# Amino acid replacements in an antibody Fv directed at deoxycytidylate deaminase

The target was deoxycytidylate deaminase from a Mycobacterium phage: MSRPDWDEYFLGIATAAAQRSDCERSKVGAVVVKDRRVRGTGYNGAPAGAAGCSTCPRRLSGAVPGVSDYSSGATRCVAVHAEANALLYCDREDLIGATLYVTREPCYACSNLIAASGIERVVYPKES

The starting Fv, with heavy (H:) and light (L:) chains each numbered sequentially, was: VH: QITLKESGPTLVKPTQTLTLTCTFSGFSLGIYSEPVSWIRQPPGKALEWLASILFMDKTNYNPSLKSRLTVTKDTSKNQVVLTMTNMDPVDTATYYCAREEDTYFAYWGQGTLVTVSS VL: DIQMTQSPSSLSTSVGDRVTITCRASQDTLGMVAWYQQKPGKAPKLLIYDDDVLQSGVASRFSGSGSGTDFTFTISSLQPEDVATYFCQQYKDSLRTFGQGTKLEIK

A model of the two together, with the target as the first chain:
Amino acid sequence: MSRPDWDEYFLGIATAAAQRSDCERSKVGAVVVKDRRVRGTGYNGAPAGAAGCSTCPRRLSGAVPGVSDYSSGATRCVAVHAEANALLYCDREDLIGATLYVTREPCYACSNLIAASGIERVVYPKES
Amino acid sequence: QITLKESGPTLVKPTQTLTLTCTFSGFSLGIYSEPVSWIRQPPGKALEWLASILFMDKTNYNPSLKSRLTVTKDTSKNQVVLTMTNMDPVDTATYYCAREEDTYFAYWGQGTLVTVSS
Amino acid sequence: DIQMTQSPSSLSTSVGDRVTITCRASQDTLGMVAWYQQKPGKAPKLLIYDDDVLQSGVASRFSGSGSGTDFTFTISSLQPEDVATYFCQQYKDSLRTFGQGTKLEIK
Repeated sequence: MSRPDWDEYFLGIATAAAQRSDCERSKVGAVVVKDRRVRGTGYNGAPAGAAGCSTCPRRLSGAVPGVSDYSSGATRCVAVHAEANALLYCDREDLIGATLYVTREPCYACSNLIAASGIERVVYPKES
Repeated sequence: QITLKESGPTLVKPTQTLTLTCTFSGFSLGIYSEPVSWIRQPPGKALEWLASILFMDKTNYNPSLKSRLTVTKDTSKNQVVLTMTNMDPVDTATYYCAREEDTYFAYWGQGTLVTVSS
Repeated sequence: DIQMTQSPSSLSTSVGDRVTITCRASQDTLGMVAWYQQKPGKAPKLLIYDDDVLQSGVASRFSGSGSGTDFTFTISSLQPEDVATYFCQQYKDSLRTFGQGTKLEIK
């Protein structure tokens, strides 16, 4: 019986972080790792001080998951992505050269933020 | 299966620019694909890491060679290209491309010997 | 920068013998060390990563161990096909560095 490799291990931690998400449609978790240690965690949710997922415009509008526009108008999602939250709560030093683990493929809109943060590697569960 | 293959000239003259191409099969270059690196080995000598290209076309270069190196990625052709300027006979080496897995090199191309001489 | 100092530089021994090669890192690598086999005219082949994890498809006679800065690569019973140069690599830093190599030959 073998122990999980490091990527399996840290994806497991990201999965645990996802359990804190209050999003009723999709729970996403993320962790930042450097030198084999977790430096920050994140999950998707409304910005600090804002109402939770139960009052977000997208849910209240009756938007269809995967169909209705996520970024504009009455169907927009206001939640902060797990990957962005993980980055926000890391010290800058801990981001440079780190690996970001996310429970799903990060969206393209986050890709520039992730690249600018100093993250060098992104890991997520892939379809076989 | 993942395979990599280097292509390009095998002989260049001093001061010329070397351009090498790494072509992949068995995986696709995407937004978050694993990094691809260039590594060289002078005859009978140690391996030297040259450069990596990461997600979103981020690049890391060996500091001692940074001013001479450029790595680019062409996702439509599934290729990574190394350019090295101002070649000198001391740059004679076998050049490898490799795909990283957590920054160690799990998959290597066959390598191509580049000789720099008049 | 983390320097890798590998010893011995060459080794000649007999089939069936136990082979031991060492690498010393100038700084703690957190076990982020890989070992490669390179046969003449061929690309390196990954044997071991994360200090002691055997790559898939690699014979069980190969093993690694170590901690912090001191790492050992072992062939438990040398086979004729194991004639090659072996070298370590640290990947704790983005500037990946390699040992100088150990050329292994059979008497």

Binding was never measured, and all structures and outcomes described here were computed predictions.

Step 1. The starting design, as the initial reference, received L:G31D in CDR-L1, where the glycine had no consistent contact with the target. The replacement was predicted to leave the Fv an equally good binder. The aspartate also made no lasting contact, which probably explained the lack of effect, and it was not kept.

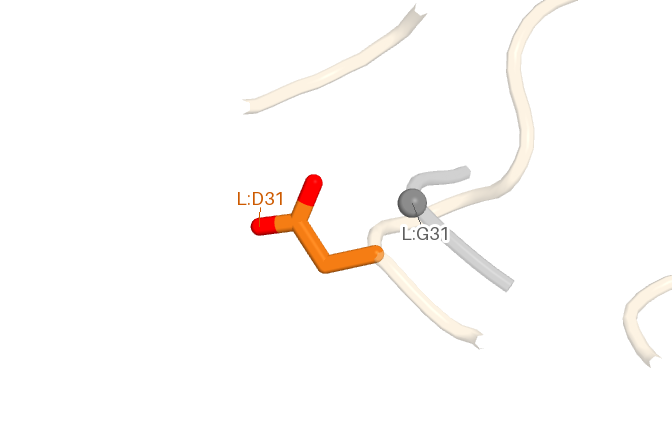
The L:G31D site, with the old residue in gray, the new in orange and no target residue (blue in other close-ups) near enough to be drawn. These views use one predicted model apiece and draw its polar contacts as dashes; the text counts only contacts that most of the models share.

Step 2. L:L30I/M32F altered CDR-L1, where L:Leu30 lay against the target's Asp35 and L:Met32 against its Asp35 and Arg36. The variant's affinity was estimated to be close to that of the reference, which stood. The new side chains touched the same partners, suggesting that this target loop tolerated other hydrophobic shapes, although H:Asp102 lost its salt bridge to target Arg121.

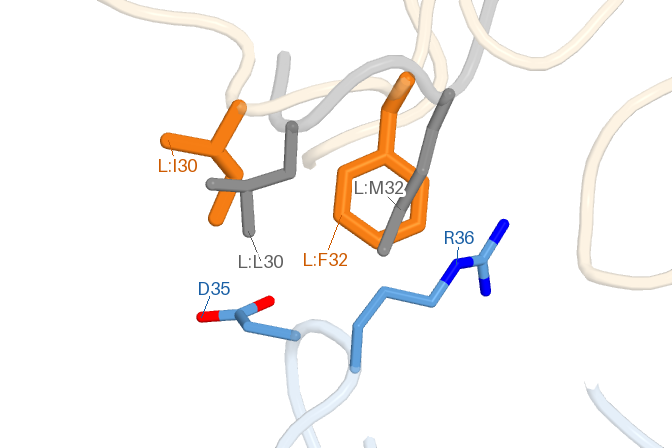
L:L30I/M32F beside target Asp35 and Arg36.

Step 3. H:T103F/L:K92R changed both CDR3 loops. H:Thr103 had no regular partner, while L:Lys92 formed a salt bridge with target Asp35. The modelled interaction gained strength, and the variant became the reference. L:Arg92 preserved the bridge, and H:Phe103 rested against target Glu120 and Arg121. The added packing was a plausible cause, but neither replacement was tested alone.

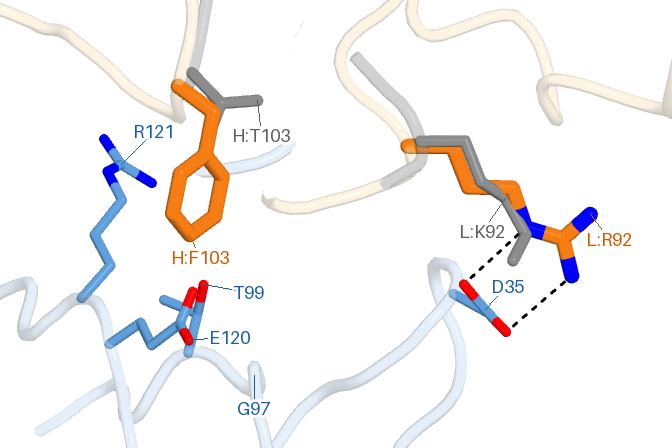
H:T103F/L:K92R with target Asp35, Gly97, Thr99, Glu120 and Arg121.

Step 4. H:M56T shortened a CDR-H2 side chain that spanned the target's helical residues Tyr108, Ser111, Asn112 and Ala115. Judged against the reference, the predicted hold was neither firmer nor looser, and methionine stayed. Threonine reached only Ala115, but new packing by H:Tyr32 against target Ile114 and Val122 may have compensated.

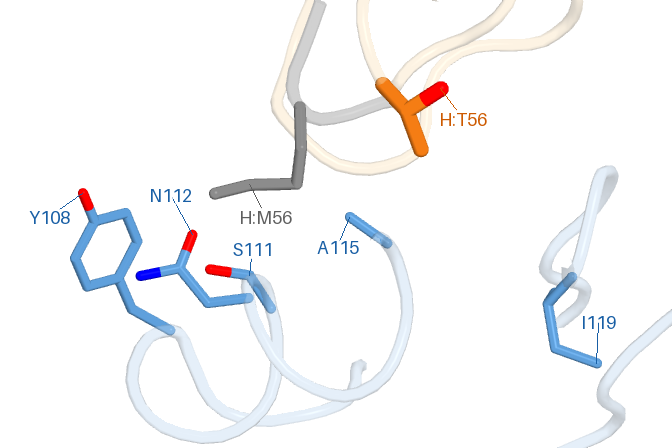
H:M56T with target Tyr108, Ser111, Asn112, Ala115 and Ile119.

Step 5. H:K58R/L:M32F replaced a CDR-H2 lysine hydrogen-bonded to the target backbone at Ala115 and Ile119, together with the methionine adjoining target Asp35 and Arg36. Computed affinity worsened, and the pair was discarded. Both new residues retained those contacts, but a salt bridge from H:Asp102 to target Arg36 and a hydrogen bond from L:Ser94 to target Glu120 disappeared. These indirect losses may have mattered, though neither replacement could be singled out.

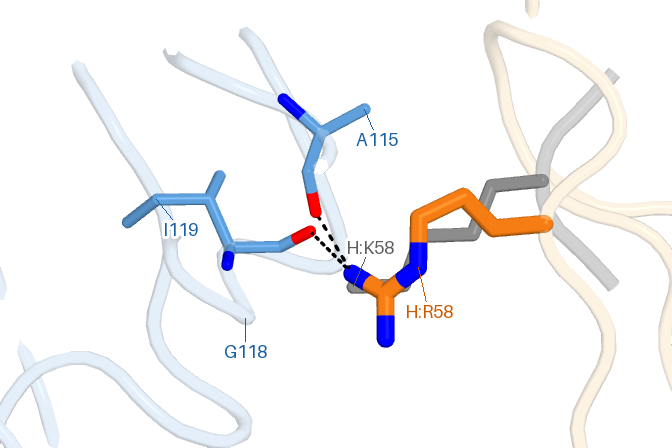
H:K58R near target Ala115, Gly118 and Ile119.

Step 6. L:S94R placed a positive charge in CDR-L3, where serine hydrogen-bonded to target Glu120. The predicted strength of binding persisted, and the reference was unchanged. Arginine formed a salt bridge with Glu120, a gain perhaps offset as H:Ile31 and H:Met56 lost contact with target Tyr108.

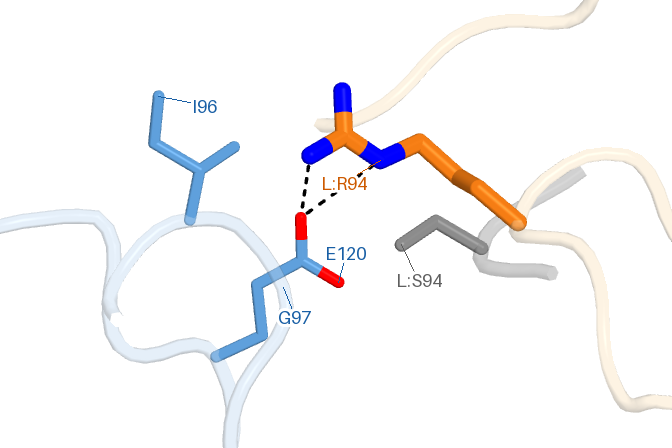
L:S94R with target Ile96, Gly97 and Glu120.

Step 7. H:K58T exchanged the lysine bonded to the target backbone at Ala115 and Ile119 for a small, neutral residue. Swapping in threonine was predicted to make the Fv a stronger binder, and it was carried forward. H:Thr58 sat against Ala115, while H:Phe55 gained contact with target Ser111 and left Ala115, Ile119 and Glu120. These rearrangements did not clearly explain the improvement.

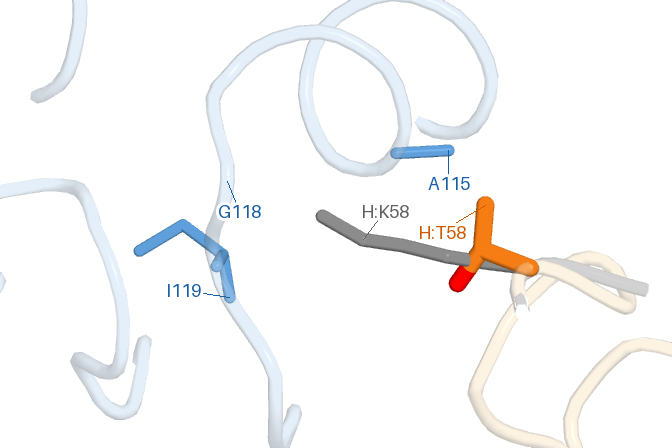
H:K58T beside target Ala115, Gly118 and Ile119.

Step 8. H:F103R replaced the CDR-H3 ring lying against target Glu120 and Arg121. Affinity was estimated to be slightly higher than that of the reference, which this variant succeeded. Arginine formed a salt bridge with Glu120 and a hydrogen bond to the backbone of target Gly97. Its long, positively charged side chain apparently suited this acidic site a little better than the ring had.

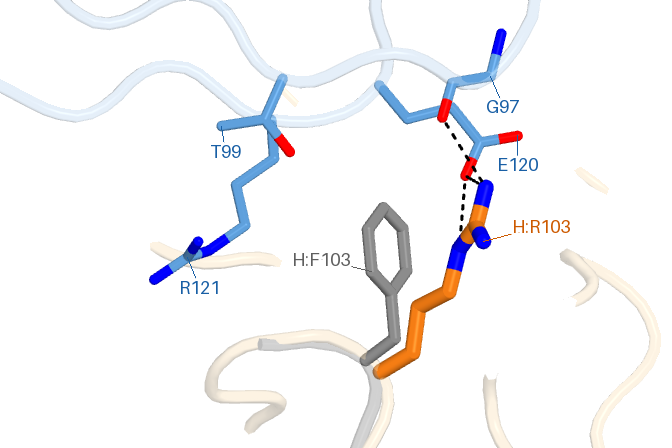
H:F103R among target Gly97, Thr99, Glu120 and Arg121.

Step 9. H:R103Y put a polar aromatic residue in place of the arginine linking target Gly97 and Glu120. The modelled interaction lost strength against the reference, so arginine remained. Tyrosine hydrogen-bonded to Glu120 but supplied neither the charge pairing nor the bond to Gly97, which probably accounted for the decline.

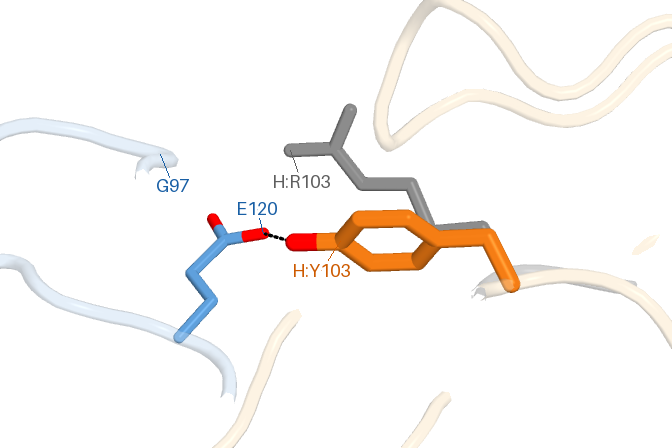
H:R103Y with target Gly97 and Glu120.

Step 10. L:D50W introduced a bulky ring into CDR-L2, where aspartate formed a salt bridge with target Arg36. Compared with the reference, the predicted hold was looser, and the replacement was dropped. Tryptophan pressed against target Trp6 and Arg36, while L:Met32 lost touch with Arg36. The added nonpolar surface seemed a poor substitute for a complementary charge.

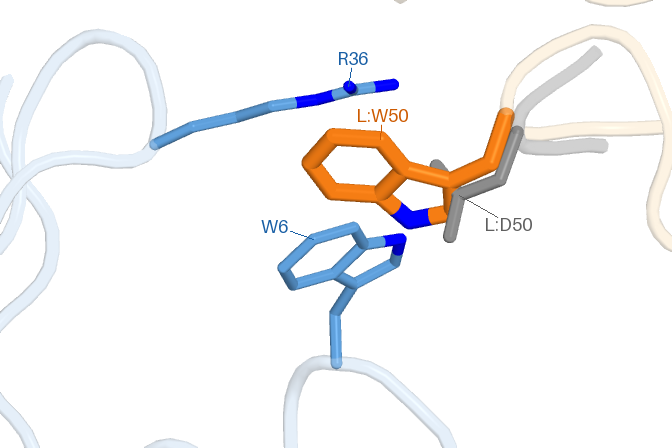
L:D50W beside target Trp6 and Arg36.

Step 11. H:D102W enlarged a CDR-H3 residue that leaned on target Arg121. Computed affinity was maintained, and the reference stood. Tryptophan leaned on the same arginine, suggesting that packing here did not require an acid. It found no further partner, however, and hydrogen bonds from H:Asn60 to target Glu120 and from the H:Glu101 backbone to Arg121 were lost.

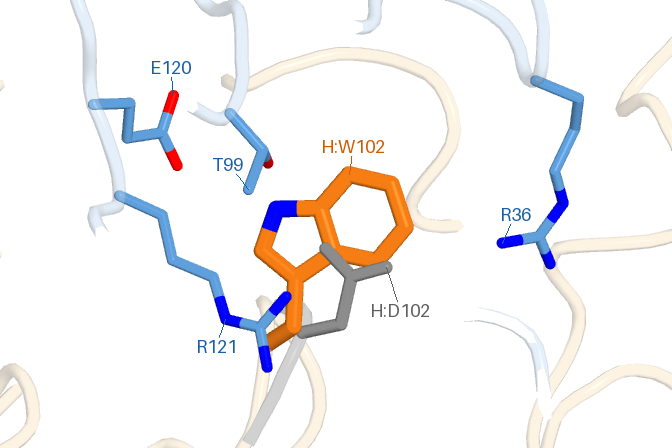
H:D102W with target Arg36, Thr99, Glu120 and Arg121.

Step 12. H:N60H altered a CDR-H2 asparagine that hydrogen-bonded to target Glu120. For this variant, the expected strength of binding held steady, and asparagine was retained. Histidine preserved the bond and also packed against Glu120, so the two polar side chains appeared to serve the same purpose.

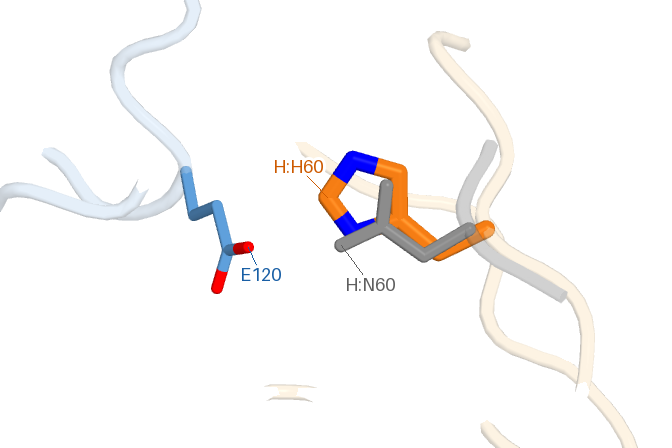
H:N60H next to target Glu120.

Step 13. H:R103N substituted a short amide for the arginine engaging target Gly97 and Glu120. The exchange was predicted to leave the Fv a weaker binder and was not adopted. Asparagine made no sustained contact with the target, presumably because it lacked both the reach and the charge of arginine.

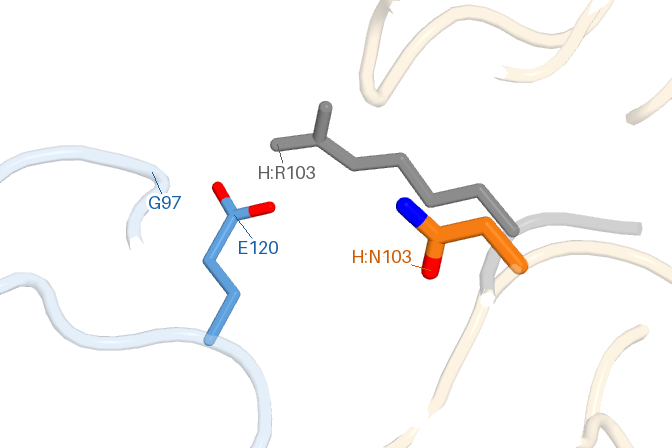
H:R103N with target Gly97 and Glu120.

Step 14. H:L54N/L:M32Y replaced the CDR-H2 leucine touching target Glu120 and the CDR-L1 methionine touching target Asp35 and Arg36. Affinity was estimated to be lower than that of the reference, and both were set aside. H:Asn54 hydrogen-bonded to the target backbone at Ile119 and Glu120, while L:Tyr32 kept the earlier packing and bonded to the Arg36 backbone. The new bonds may not have repaid the cost of stripping water from polar groups, but the individual effects were unresolved.

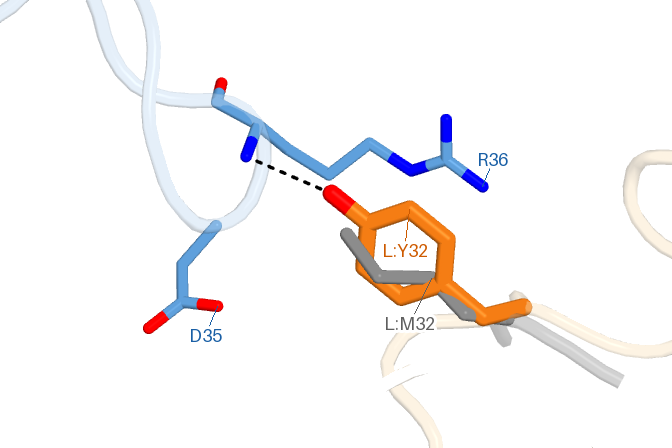
L:M32Y beside target Asp35 and Arg36.

Step 15. H:T58R lengthened the CDR-H2 residue resting on target Ala115. The modelled interaction kept the strength of the reference, and threonine stayed. Arginine packed against target Ala115 and Gly118 and hydrogen-bonded to their backbone and that of Ile119, without evident benefit. Since arginine matched threonine here whereas lysine had fallen short of it, neither size nor charge alone explained this position.

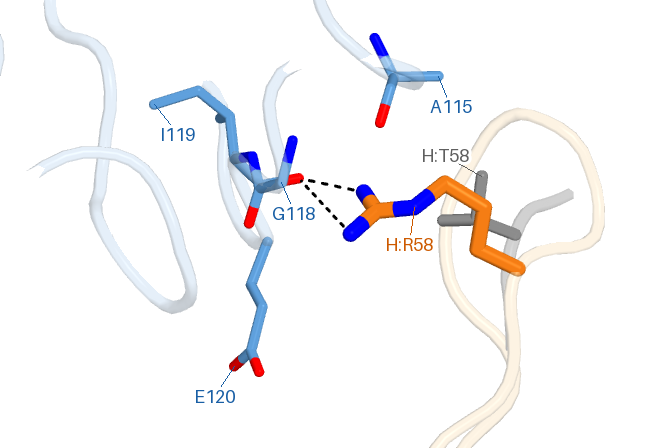
H:T58R with target Ala115, Gly118, Ile119 and Glu120.

The best design overall was the reference established in step 8, which carried H:T103R/H:K58T/L:K92R and was predicted to bind far better than the starting Fv.

Its sequence was: VH: QITLKESGPTLVKPTQTLTLTCTFSGFSLGIYSEPVSWIRQPPGKALEWLASILFMDTTNYNPSLKSRLTVTKDTSKNQVVLTMTNMDPVDTATYYCAREEDRYFAYWGQGTLVTVSS VL: DIQMTQSPSSLSTSVGDRVTITCRASQDTLGMVAWYQQKPGKAPKLLIYDDDVLQSGVASRFSGSGSGTDFTFTISSLQPEDVATYFCQQYRDSLRTFGQGTKLEIK

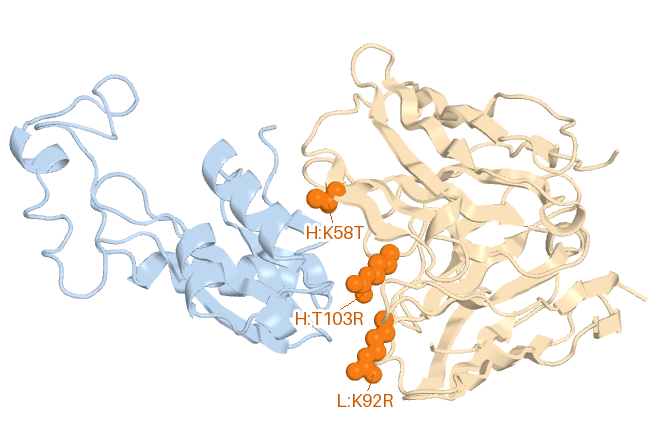
The final complex, with the target in pale blue, the binder in pale orange and the side chains that differ from the start as orange spheres.

Taken together, the predictions favored complementary charges facing the target's loops. The clearest preference was at H:103, where a long, basic side chain reached target Glu120 and the Gly97 backbone. Phenylalanine came close, whereas tyrosine and asparagine fared worse than arginine. An acid at L:50 was favored opposite target Arg36, and both basic residues examined at L:92 paired with target Asp35. Hydrogen-bond donors at H:60 and L:94 also engaged Glu120, with some latitude in their identity.

The target's helical surface was covered by H:Ile31, H:Tyr32, H:Phe55 and H:Met56, although only the last was varied, and it tolerated threonine. Nearby, at H:58, threonine was preferred to lysine, with arginine comparable to threonine in the final background. The predictions argued against trading the salt bridges at H:103 and L:50 for neutral side chains, and against the combinations H:K58R/L:M32F and H:L54N/L:M32Y. Extra bulk or additional hydrogen bonds did not in themselves raise predicted affinity.